# Substitutions in an antibody Fv against a GreA/GreB domain protein

Our target is a Bacillaceae protein containing a transcription elongation factor GreA/GreB C-terminal domain. Its site spans helices, strands and loops, mixing aromatic and aliphatic side chains with prolines and several acidic residues.

Here is the target: MSHKVYHPLGESLIRQLAFIDKNCTEFISSYFSSDTREYLNFFYKYTHEVQKYLLSFSALSEDISVVPKIFIESQVSLMYLDNKQTEQFTICFPDQSDPDKGNISFLSPVGSQLLLRSAGEKLVLTTPGGSTEVFIKEIKFKSNW

And here is our starting Fv: VH: QVQLQESGPGLVKPSETLSLTCTVSGFSSSFVSYHWVRQAPGKGLEWLGVIYGRGRTKYNTPFTSRLTISVDTSKNQFSLKLSSVTAADTAVYYCARGFDNIFPHWGQGTLVTVSS VL: EIVLTQSPDFQSVTPKEKVTITCRASQSVSSNLHWYQQKPDQSPKLLIKHASTLQSGIPSRFSGSGSGTDFTLTINSLEAEDAATYYCQQTKSYPYTFGQGTKLEIK

Computed backbone of the complex, before any changes:
């Protein structure tokens, strides 16, 4: 009998790797500026961390309630340190970006600074509206399948 | 769906303060920005300034001494005050919501006439 | 301040024809250039974002191209409802600025 636990996060990450692999050449051919190198470095780092986690995941816990790092399709709870207010949003692919649903592209200034961060981290988010210090309270995987 | 609605007096006397309010459905905090843009009769669009949900503002250079943009999150509103107005401030005033530095949502605009 | 200069200021156009409108920035704005349509007594409507991305709900006859300082809005088969004033906007740096506008009329 197979006790394969169908982990929604693991499946999302596998799909993301396939999507990035399929579309990486298109991103390169669409960009002819210095920003192209930065996007390539980001994709290599992100896919490396995803692959590293997937190897660890298959050898370790199958607890689906724990999300160790902010990945694409992660729901993130942030606390703003200046006023202690909390805000939730989901990191998404660019075509799913919708501020009214709390969906923020992983390519946006906010999304890109949050990817691969862990719960319990503090960081300074730099946005067009200014810089603010935040604390990552919680990371959940949220996907409607 | 996000909707924006300008309100305020349509007539303001010279040297007084123009005051407008924009009411926003679906007010967001961190990832959206709220802008005022105006258009003098027969003229183009002029960006006046921005407020972010956390209260930071930026104003277009000619307006830095006269313009105040503020936000009231309890009422889902942001406001414009422009002091010491002249006939040159006669325009249609628009509020707009920005995301990713674009303005996909605009109010319908309100005409403000500066006249004695 | 980044100045945007549109060309032409005005154009009278026959339906079904191709229309091009240009926008030149006084310094590079990368892809932070957007196009708006404004009909009489209406607020501006976003058409093209980030130089070339069509906004949701906008007809495919509209397209945008360019980067850096030179940008083009194209309407490939003009419809009567496309009579309007068109503005480019840069959002590379504050203050955000608009082009002076291009008015299209139908012959």
């Amino acid at each position: 009998m197979s006790h394969k636990v169908y982990h929604p996060l693991g499946e999302s990450l596998i799909r993301q790797l396939a999507f990035i692999d399929k579309n990486c050449t298109e991103f390169i051919s669409s960009y002819f500026s210095s920003d192209t190198r930065e996007y390539l470095n980001f994709f290599y780092k992100y896919t490396h961390e995803v692959q590293k986690y997937l190897l660890s995941f298959s050898a370790l816990s199958e607890d689906i309630s724990v999300v160790p790092k902010i990945f694409i399709e992660s729901q993130v709870s942030l606390m703003y340190l200046d006023n202690k207010q909390t805000e939730q949003f989901t990191i998404c692919f660019p075509d799913q970006s919708d501020p009214d649903k709390g969906n923020i592209s992983f390519l946006s200034p906010v999304g890109s600074q949050l990817l691969l961060r862990s719960a319990g981290e503090k960081l300074v988010l730099t946005t067009p509206g200014g810089s603010t210090e935040v604390f990552i309270k919680e990371i959940k995987f949220k996907s409607n399948w | 769906q996000v909707q924006l609605q300008e309100s305020g007096p349509g007539l303001v006397k010279p040297s007084e303060t123009l005051s407008l309010t924009c009411t926003v459905s679906g007010f967001s905090s961190s990832f959206v920005s709220y802008h005022w843009v105006r258009q003098a009769p027969g003229k183009g669009l002029e960006w006046l300034g921005v407020i972010y949900g956390r209260g930071r503002t930026k104003y277009n250079t000619p307006f830095t001494s006269r313009l105040t943009i503020s936000v009231d999150t309890s009422k889902n509103q942001f406001s414009l005050k422009l002091s010491s107005v002249t006939a040159a401030d006669t325009a249609v005033y628009y509020c707009a919501r920005g995301f990713d530095n674009i303005f996909p949502h605009w109010g319908q605009g309100t005409l403000v006439t500066v006249s004695s | 301040e980044i100045v945007l200069t549109q060309s032409p200021d005005f154009q009278s156009v026959t339906p079904k024809e191709k229309v091009t409108i240009t926008c030149r920035a006084s310094q590079s704005v990368s892809s932070n250039l957007h196009w708006y349509q404004q009909k009489p007594d209406q607020s501006p409507k976003l058409l093209i974002k980030h130089a070339s991305t069509l906004q949701s709900g906008i007809p495919s006859r509209f397209s945008g191209s360019g980067s850096g300082t030179d940008f083009t809005l194209t309407i490939n088969s003009l419809e009567a409802e496309d009579a309007a004033t068109y503005y480019c906007q840069q959002t590379k740096s504050y203050p955000y600025t608009f082009g002076q506008g291009t008015k299209l009329e139908i012959k």

Binder residues carry a VH or VL label, and numbering runs sequentially along each chain. All the structures and outcomes are computed, with nothing measured by experiment. Each variant is made from the best design so far, the parent, and compared with it.

1. We begin in CDR-H3, with glutamine in place of VH Pro104. Predicted affinity increases over the starting design. Proline has no lasting contact, whereas glutamine rests against target Pro99, and neighbouring VH His105 gains a hydrogen bond to target Asp100. Removing proline's backbone constraint may let the loop settle against the target. This variant becomes the parent.

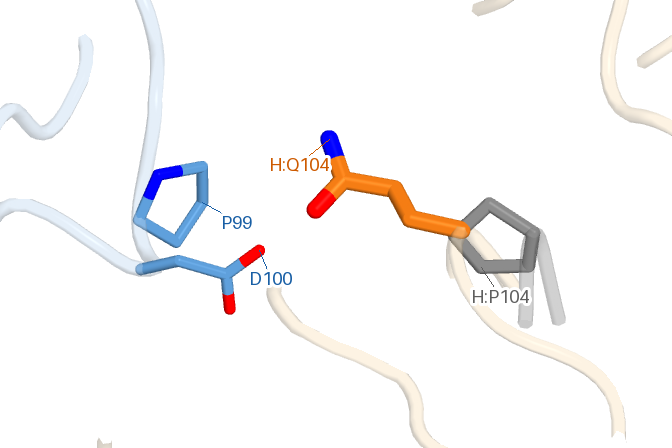
Glutamine (orange) in place of VH Pro104 (gray), with target Pro99 and Asp100 (blue). The close-ups each come from a single predicted structure, whose polar contacts are dashed; the text follows the consensus of the predictions, so the two can differ.

2. Next comes leucine in place of VL Lys49, in the framework. This variant is expected to lose affinity. Lysine grazes target Pro94 and Ser97; leucine holds no consistent contact, the binder shifts, and VL Thr53 loses its hydrogen bond to target Tyr31. A flexible side chain with a polar tip may suit this spot better. We keep lysine.

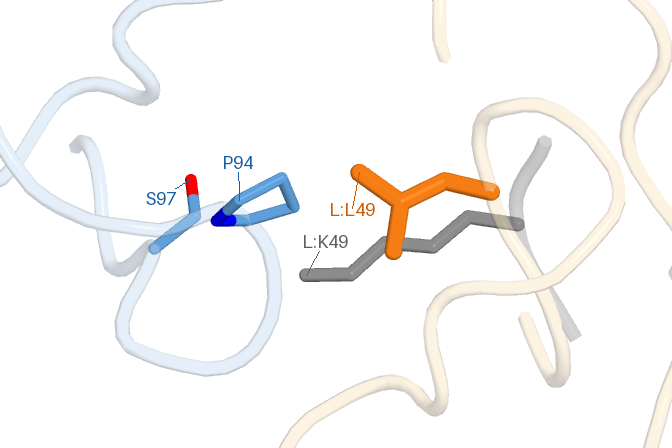
Leucine in place of VL Lys49, with target Pro94 and Ser97.

3. Taken on its own, glutamate in place of VH Phe99, in CDR-H3, appears in the model to disfavor binding strongly. Phenylalanine lies against target Pro99 and Ile104, while the variant cannot be placed on the target with confidence. Putting a charge against that nonpolar surface is probably costly. The parent stands.

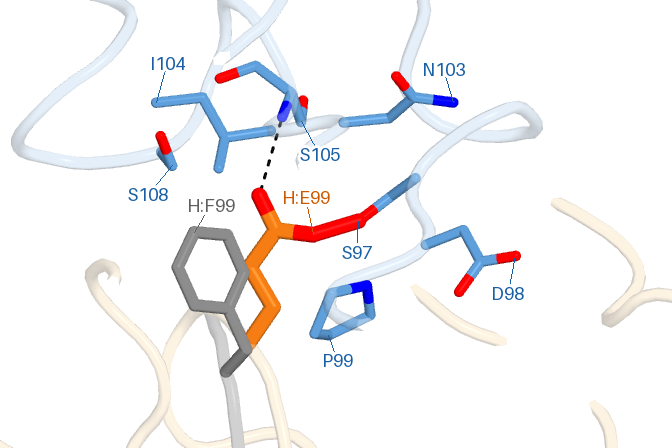
Glutamate in place of VH Phe99, with target residues including Asp98, Pro99 and Ile104.

4. The bottom line on aspartate in place of VH Ser29, in CDR-H1: much poorer predicted binding. Serine hydrogen-bonds to target Glu87. The variant gives no reliable binding arrangement, so we can only infer that trading a hydrogen-bond donor for a carboxylate sets two negative charges against each other. Serine stays.

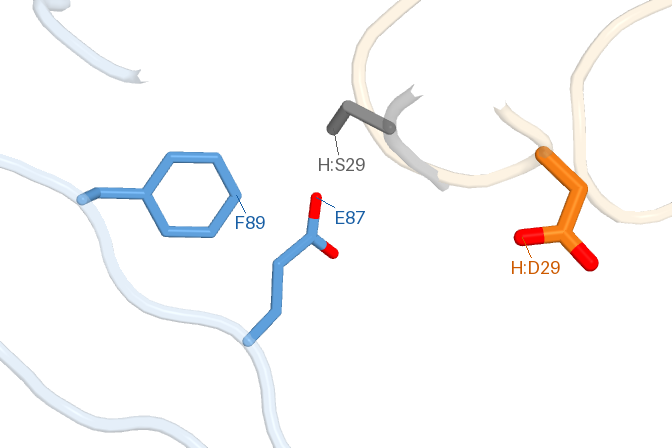
Aspartate in place of VH Ser29, laid onto the parent's pose, with target Glu87 and Phe89.

5. With histidine in place of VH Arg56, in CDR-H2, the modelled interface is plausibly less stable. Both side chains lie against target Gly129, but histidine lacks arginine's hydrogen bond to the backbone of target Pro128. Elsewhere, VL Ser30 leaves target Ser33 and VH Arg54 meets target Tyr80. Which change matters is unclear, and we keep the parent.

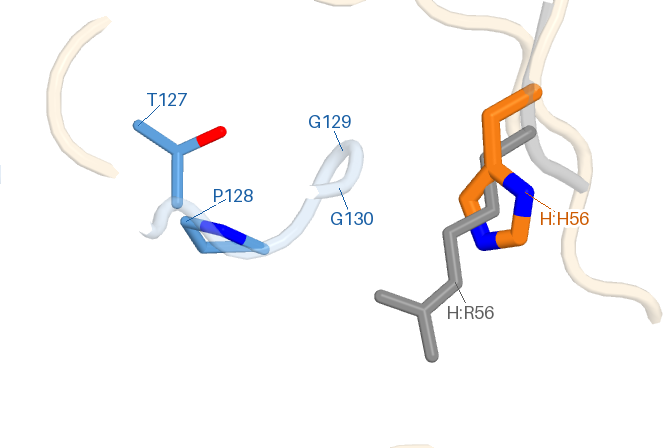
Histidine in place of VH Arg56, with target Thr127 through Gly130.

6. Now take valine in place of VH Arg56 together with phenylalanine in place of VL Tyr96, in CDR-L3: likely a better binder than the parent, by prediction. Valine stays against target Gly129 and also gives up the backbone hydrogen bond, so that bond seems dispensable. Neither ring at VL position 96 steadily touches the target. The contacts do not explain the gain, and we cannot credit either substitution alone. Both go forward.

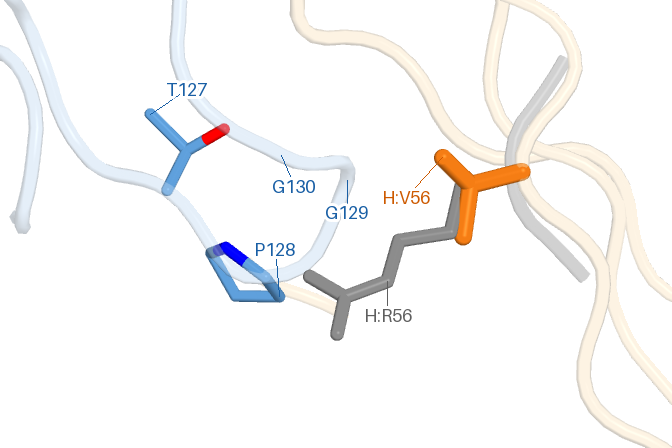
Valine in place of VH Arg56, with target Thr127 through Gly130.

7. With asparagine in place of VH Asp100, in CDR-H3, computed affinity decreases sharply. Aspartate sits against target Pro109, whereas asparagine only brushes that residue and target Ser108. The two are close in size, so charge or hydrogen bonding may help shape the loop, though so small a contact change hardly explains the loss. We retain aspartate.

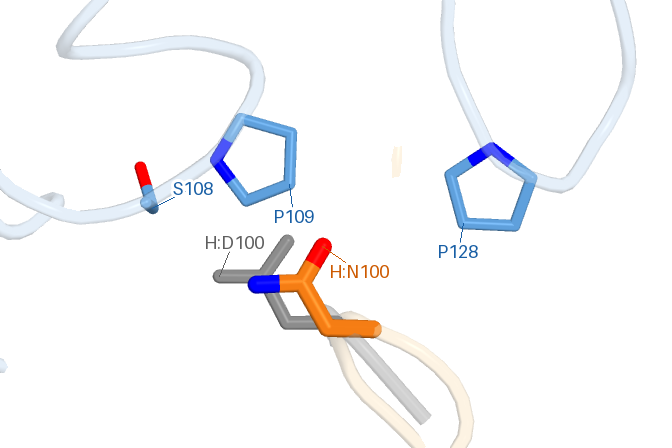
Asparagine in place of VH Asp100, with target Ser108, Pro109 and Pro128.

8. The variant with threonine in place of VH Ser33, in CDR-H1, is predicted to lose a great deal of affinity. Serine has no regular contact with the target, yet threonine leaves us without a trustworthy complex. Perhaps the added methyl group crowds the binder's own loops; the interface contacts offer no answer. Serine remains.

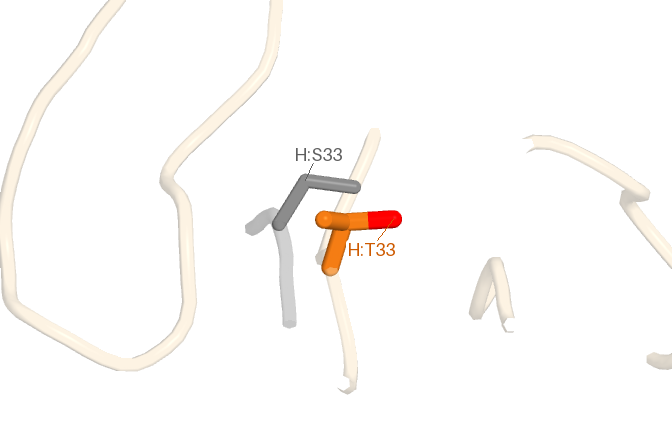
Threonine in place of VH Ser33, with no target residue close enough to draw.

9. By itself, arginine in place of VH Ser30, also in CDR-H1, appears to favor binding in the model. Serine leans on target Tyr80 and makes a backbone hydrogen bond with target Glu87. Arginine preserves both, adding a salt bridge to target Asp82 and a hydrogen bond to target Asn83. Its reach and positive charge seem well matched to this acidic patch. This is our new parent.

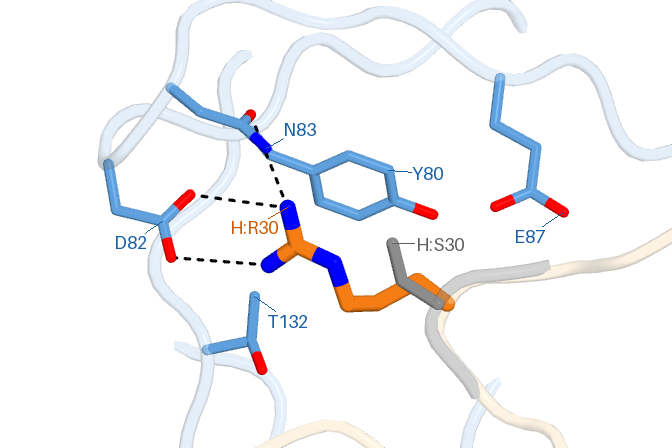
Arginine in place of VH Ser30, with target Tyr80, Asp82, Asn83, Glu87 and Thr132.

10. The upshot of tyrosine in place of framework VL Lys49: poorer predicted binding. In this parent, lysine hydrogen-bonds to the backbone of target Ser97, while tyrosine merely skims target Pro94 and Ser97. Together with the leucine result, this suggests that lysine's amino group reaches the backbone better than either replacement can. Lysine stays.

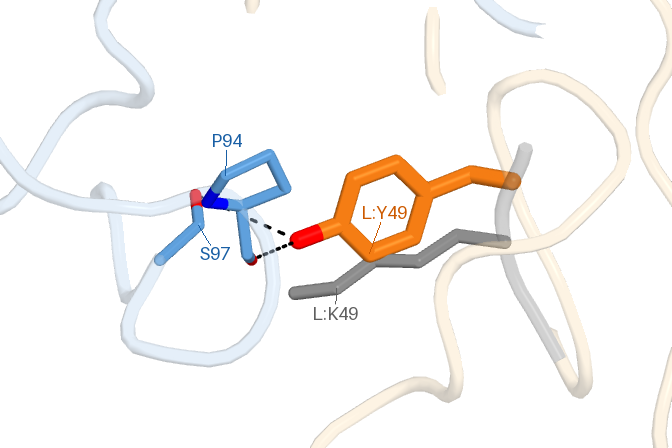
Tyrosine in place of VL Lys49, with target Pro94 and Ser97.

11. With threonine in place of VH Val32, in CDR-H1, the computed interface is plausibly as stable as before. Neither residue keeps a contact with the target here, and their similar branched shapes probably serve the loop equally well. We continue with valine.

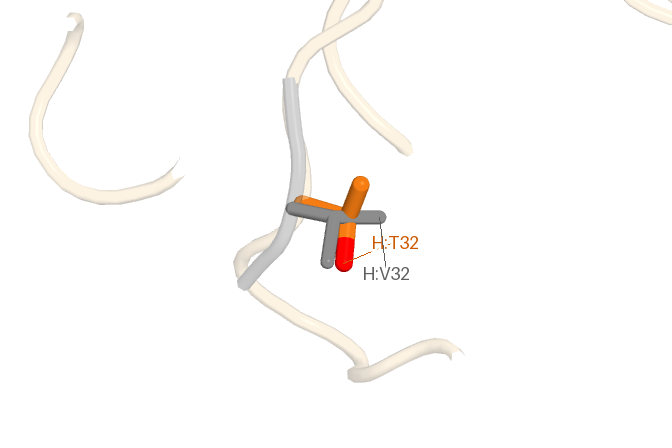
Threonine in place of VH Val32, with no target residue near enough to show.

12. Alanine in place of VH Phe31, next door: likely a far poorer binder than the parent, the prediction says. The ring nestles among target Tyr80, Phe89, Val110, Leu125 and Thr127, of which alanine reaches only Phe89. That presumably leaves a largely hydrophobic pocket unfilled. We keep the ring.

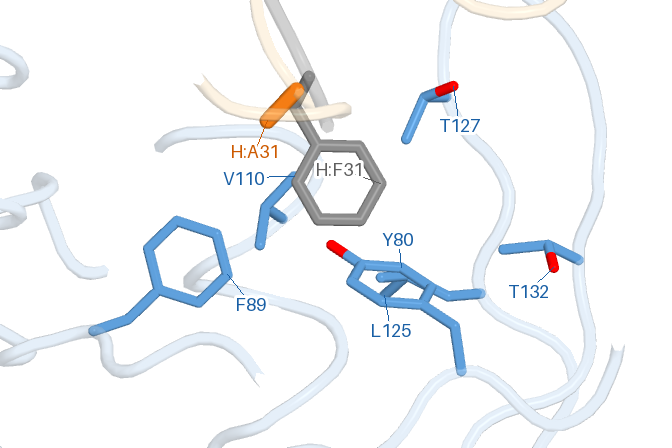
Alanine in place of VH Phe31, with target Tyr80, Phe89, Val110, Leu125, Thr127 and Thr132.

13. With asparagine in place of VH Ser28, in the same loop, predicted affinity is roughly maintained. Both make only glancing contact with target Glu87, which suggests a rim position with room for either small polar residue. The parent is unchanged.

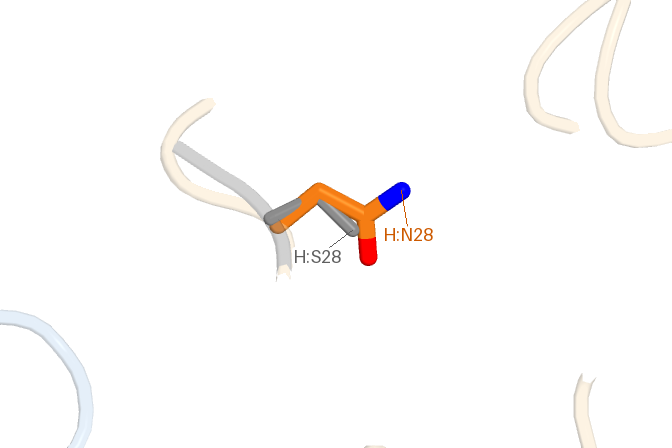
Asparagine in place of VH Ser28, with no target residue close enough to draw.

14. Back in CDR-H3, the variant with asparagine in place of VH Gln104 is expected to keep about the parent's affinity. Glutamine by now only grazes target Pro99, and asparagine lightly touches target Pro99 and Asp100. This fits the idea that the earlier gain owes more to removing proline than to glutamine's own packing. Glutamine stays.

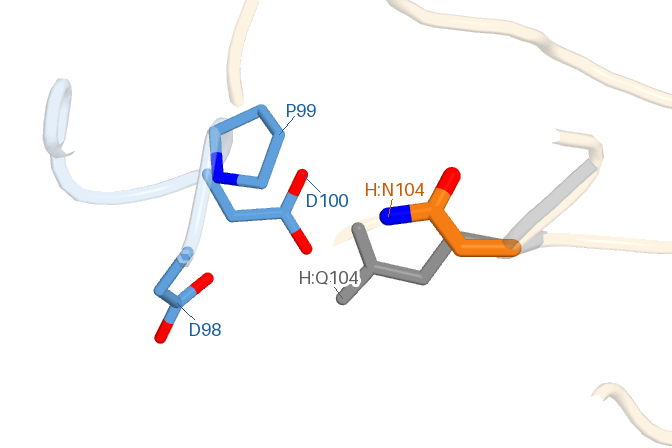
Asparagine in place of VH Gln104, with target Asp98, Pro99 and Asp100.

15. Considered alone, leucine in place of VH Phe99 appears to weaken modelled binding greatly. Leucine still meets target Pro99 and Ile104 but loses the ring's contact with target Phe89, and VH His105 lets go of target Asp100. New contacts elsewhere, including those with target Thr132, evidently do not compensate. Being hydrophobic seems insufficient here, and we retain phenylalanine.

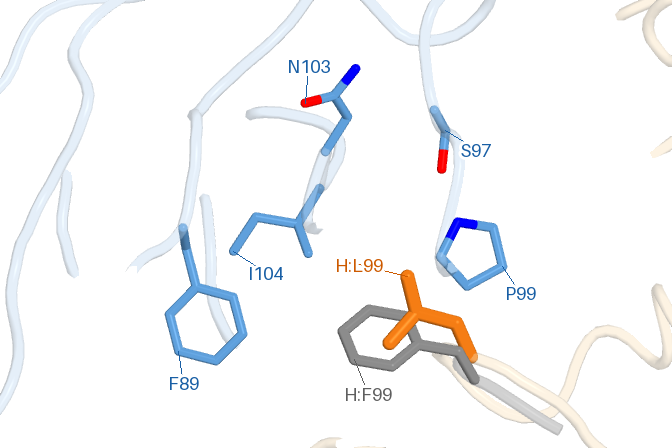
Leucine in place of VH Phe99, with target residues including Phe89, Pro99 and Ile104.

16. The bottom line on isoleucine in place of VH Phe99 plus lysine in place of VH Gln104: much poorer computed binding. Isoleucine holds target Pro99 but loses target Phe89 and Ile104. Lysine trades a faint contact with target Pro99 for one with target Asp100. Losing the ring is a plausible cause, given the other variants there, but lysine's share is unknown. Neither goes forward.

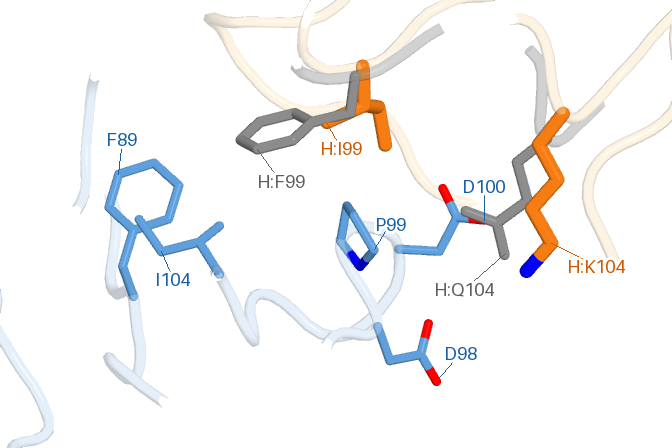
Isoleucine in place of VH Phe99 and lysine in place of VH Gln104, with target residues including Phe89, Pro99, Asp100 and Ile104.

Our best design is therefore variant 9, carrying VH Arg30, VH Val56, VH Gln104 and VL Phe96. It is predicted to bind far better than the start, with moderate confidence in its modelled interface.

Here is its sequence: VH: QVQLQESGPGLVKPSETLSLTCTVSGFSSRFVSYHWVRQAPGKGLEWLGVIYGRGVTKYNTPFTSRLTISVDTSKNQFSLKLSSVTAADTAVYYCARGFDNIFQHWGQGTLVTVSS VL: EIVLTQSPDFQSVTPKEKVTITCRASQSVSSNLHWYQQKPDQSPKLLIKHASTLQSGIPSRFSGSGSGTDFTLTINSLEAEDAATYYCQQTKSYPFTFGQGTKLEIK

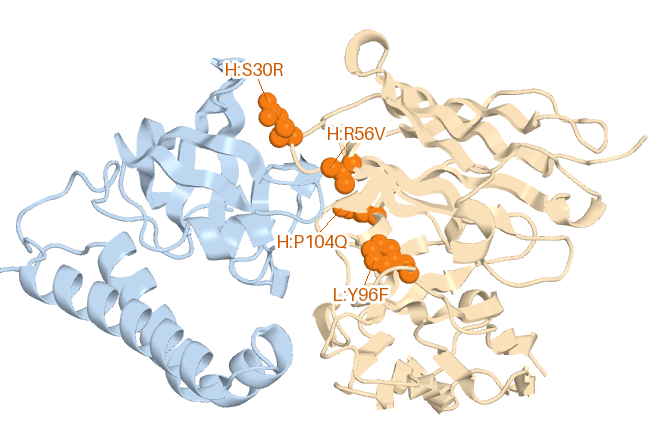
The whole final complex, with the target pale blue, the binder pale orange and side chains that differ from the start as orange spheres.

So what does this target want? The predictions favor phenylalanine at VH positions 31 and 99, covering the nonpolar surface around target Phe89. Around that core, they favor partners for the target's acids: VH Ser29 for Glu87, VH Arg30 and Arg54 for Asp82, and VH Arg97 and His105 for Asp100, although the last three binder residues are never varied. They also prefer VL Lys49 near the target backbone, aspartate at VH position 100, an amide side chain over proline at VH position 104, and VH Val56 paired with VL Phe96.

VH positions 28 and 32 tolerate the conservative substitutions tried. What the predictions advise against is giving up either core ring, facing target Glu87 with an acid, neutralizing VL Lys49 or VH Asp100, putting histidine at VH position 56, or enlarging VH Ser33 even by a methyl group.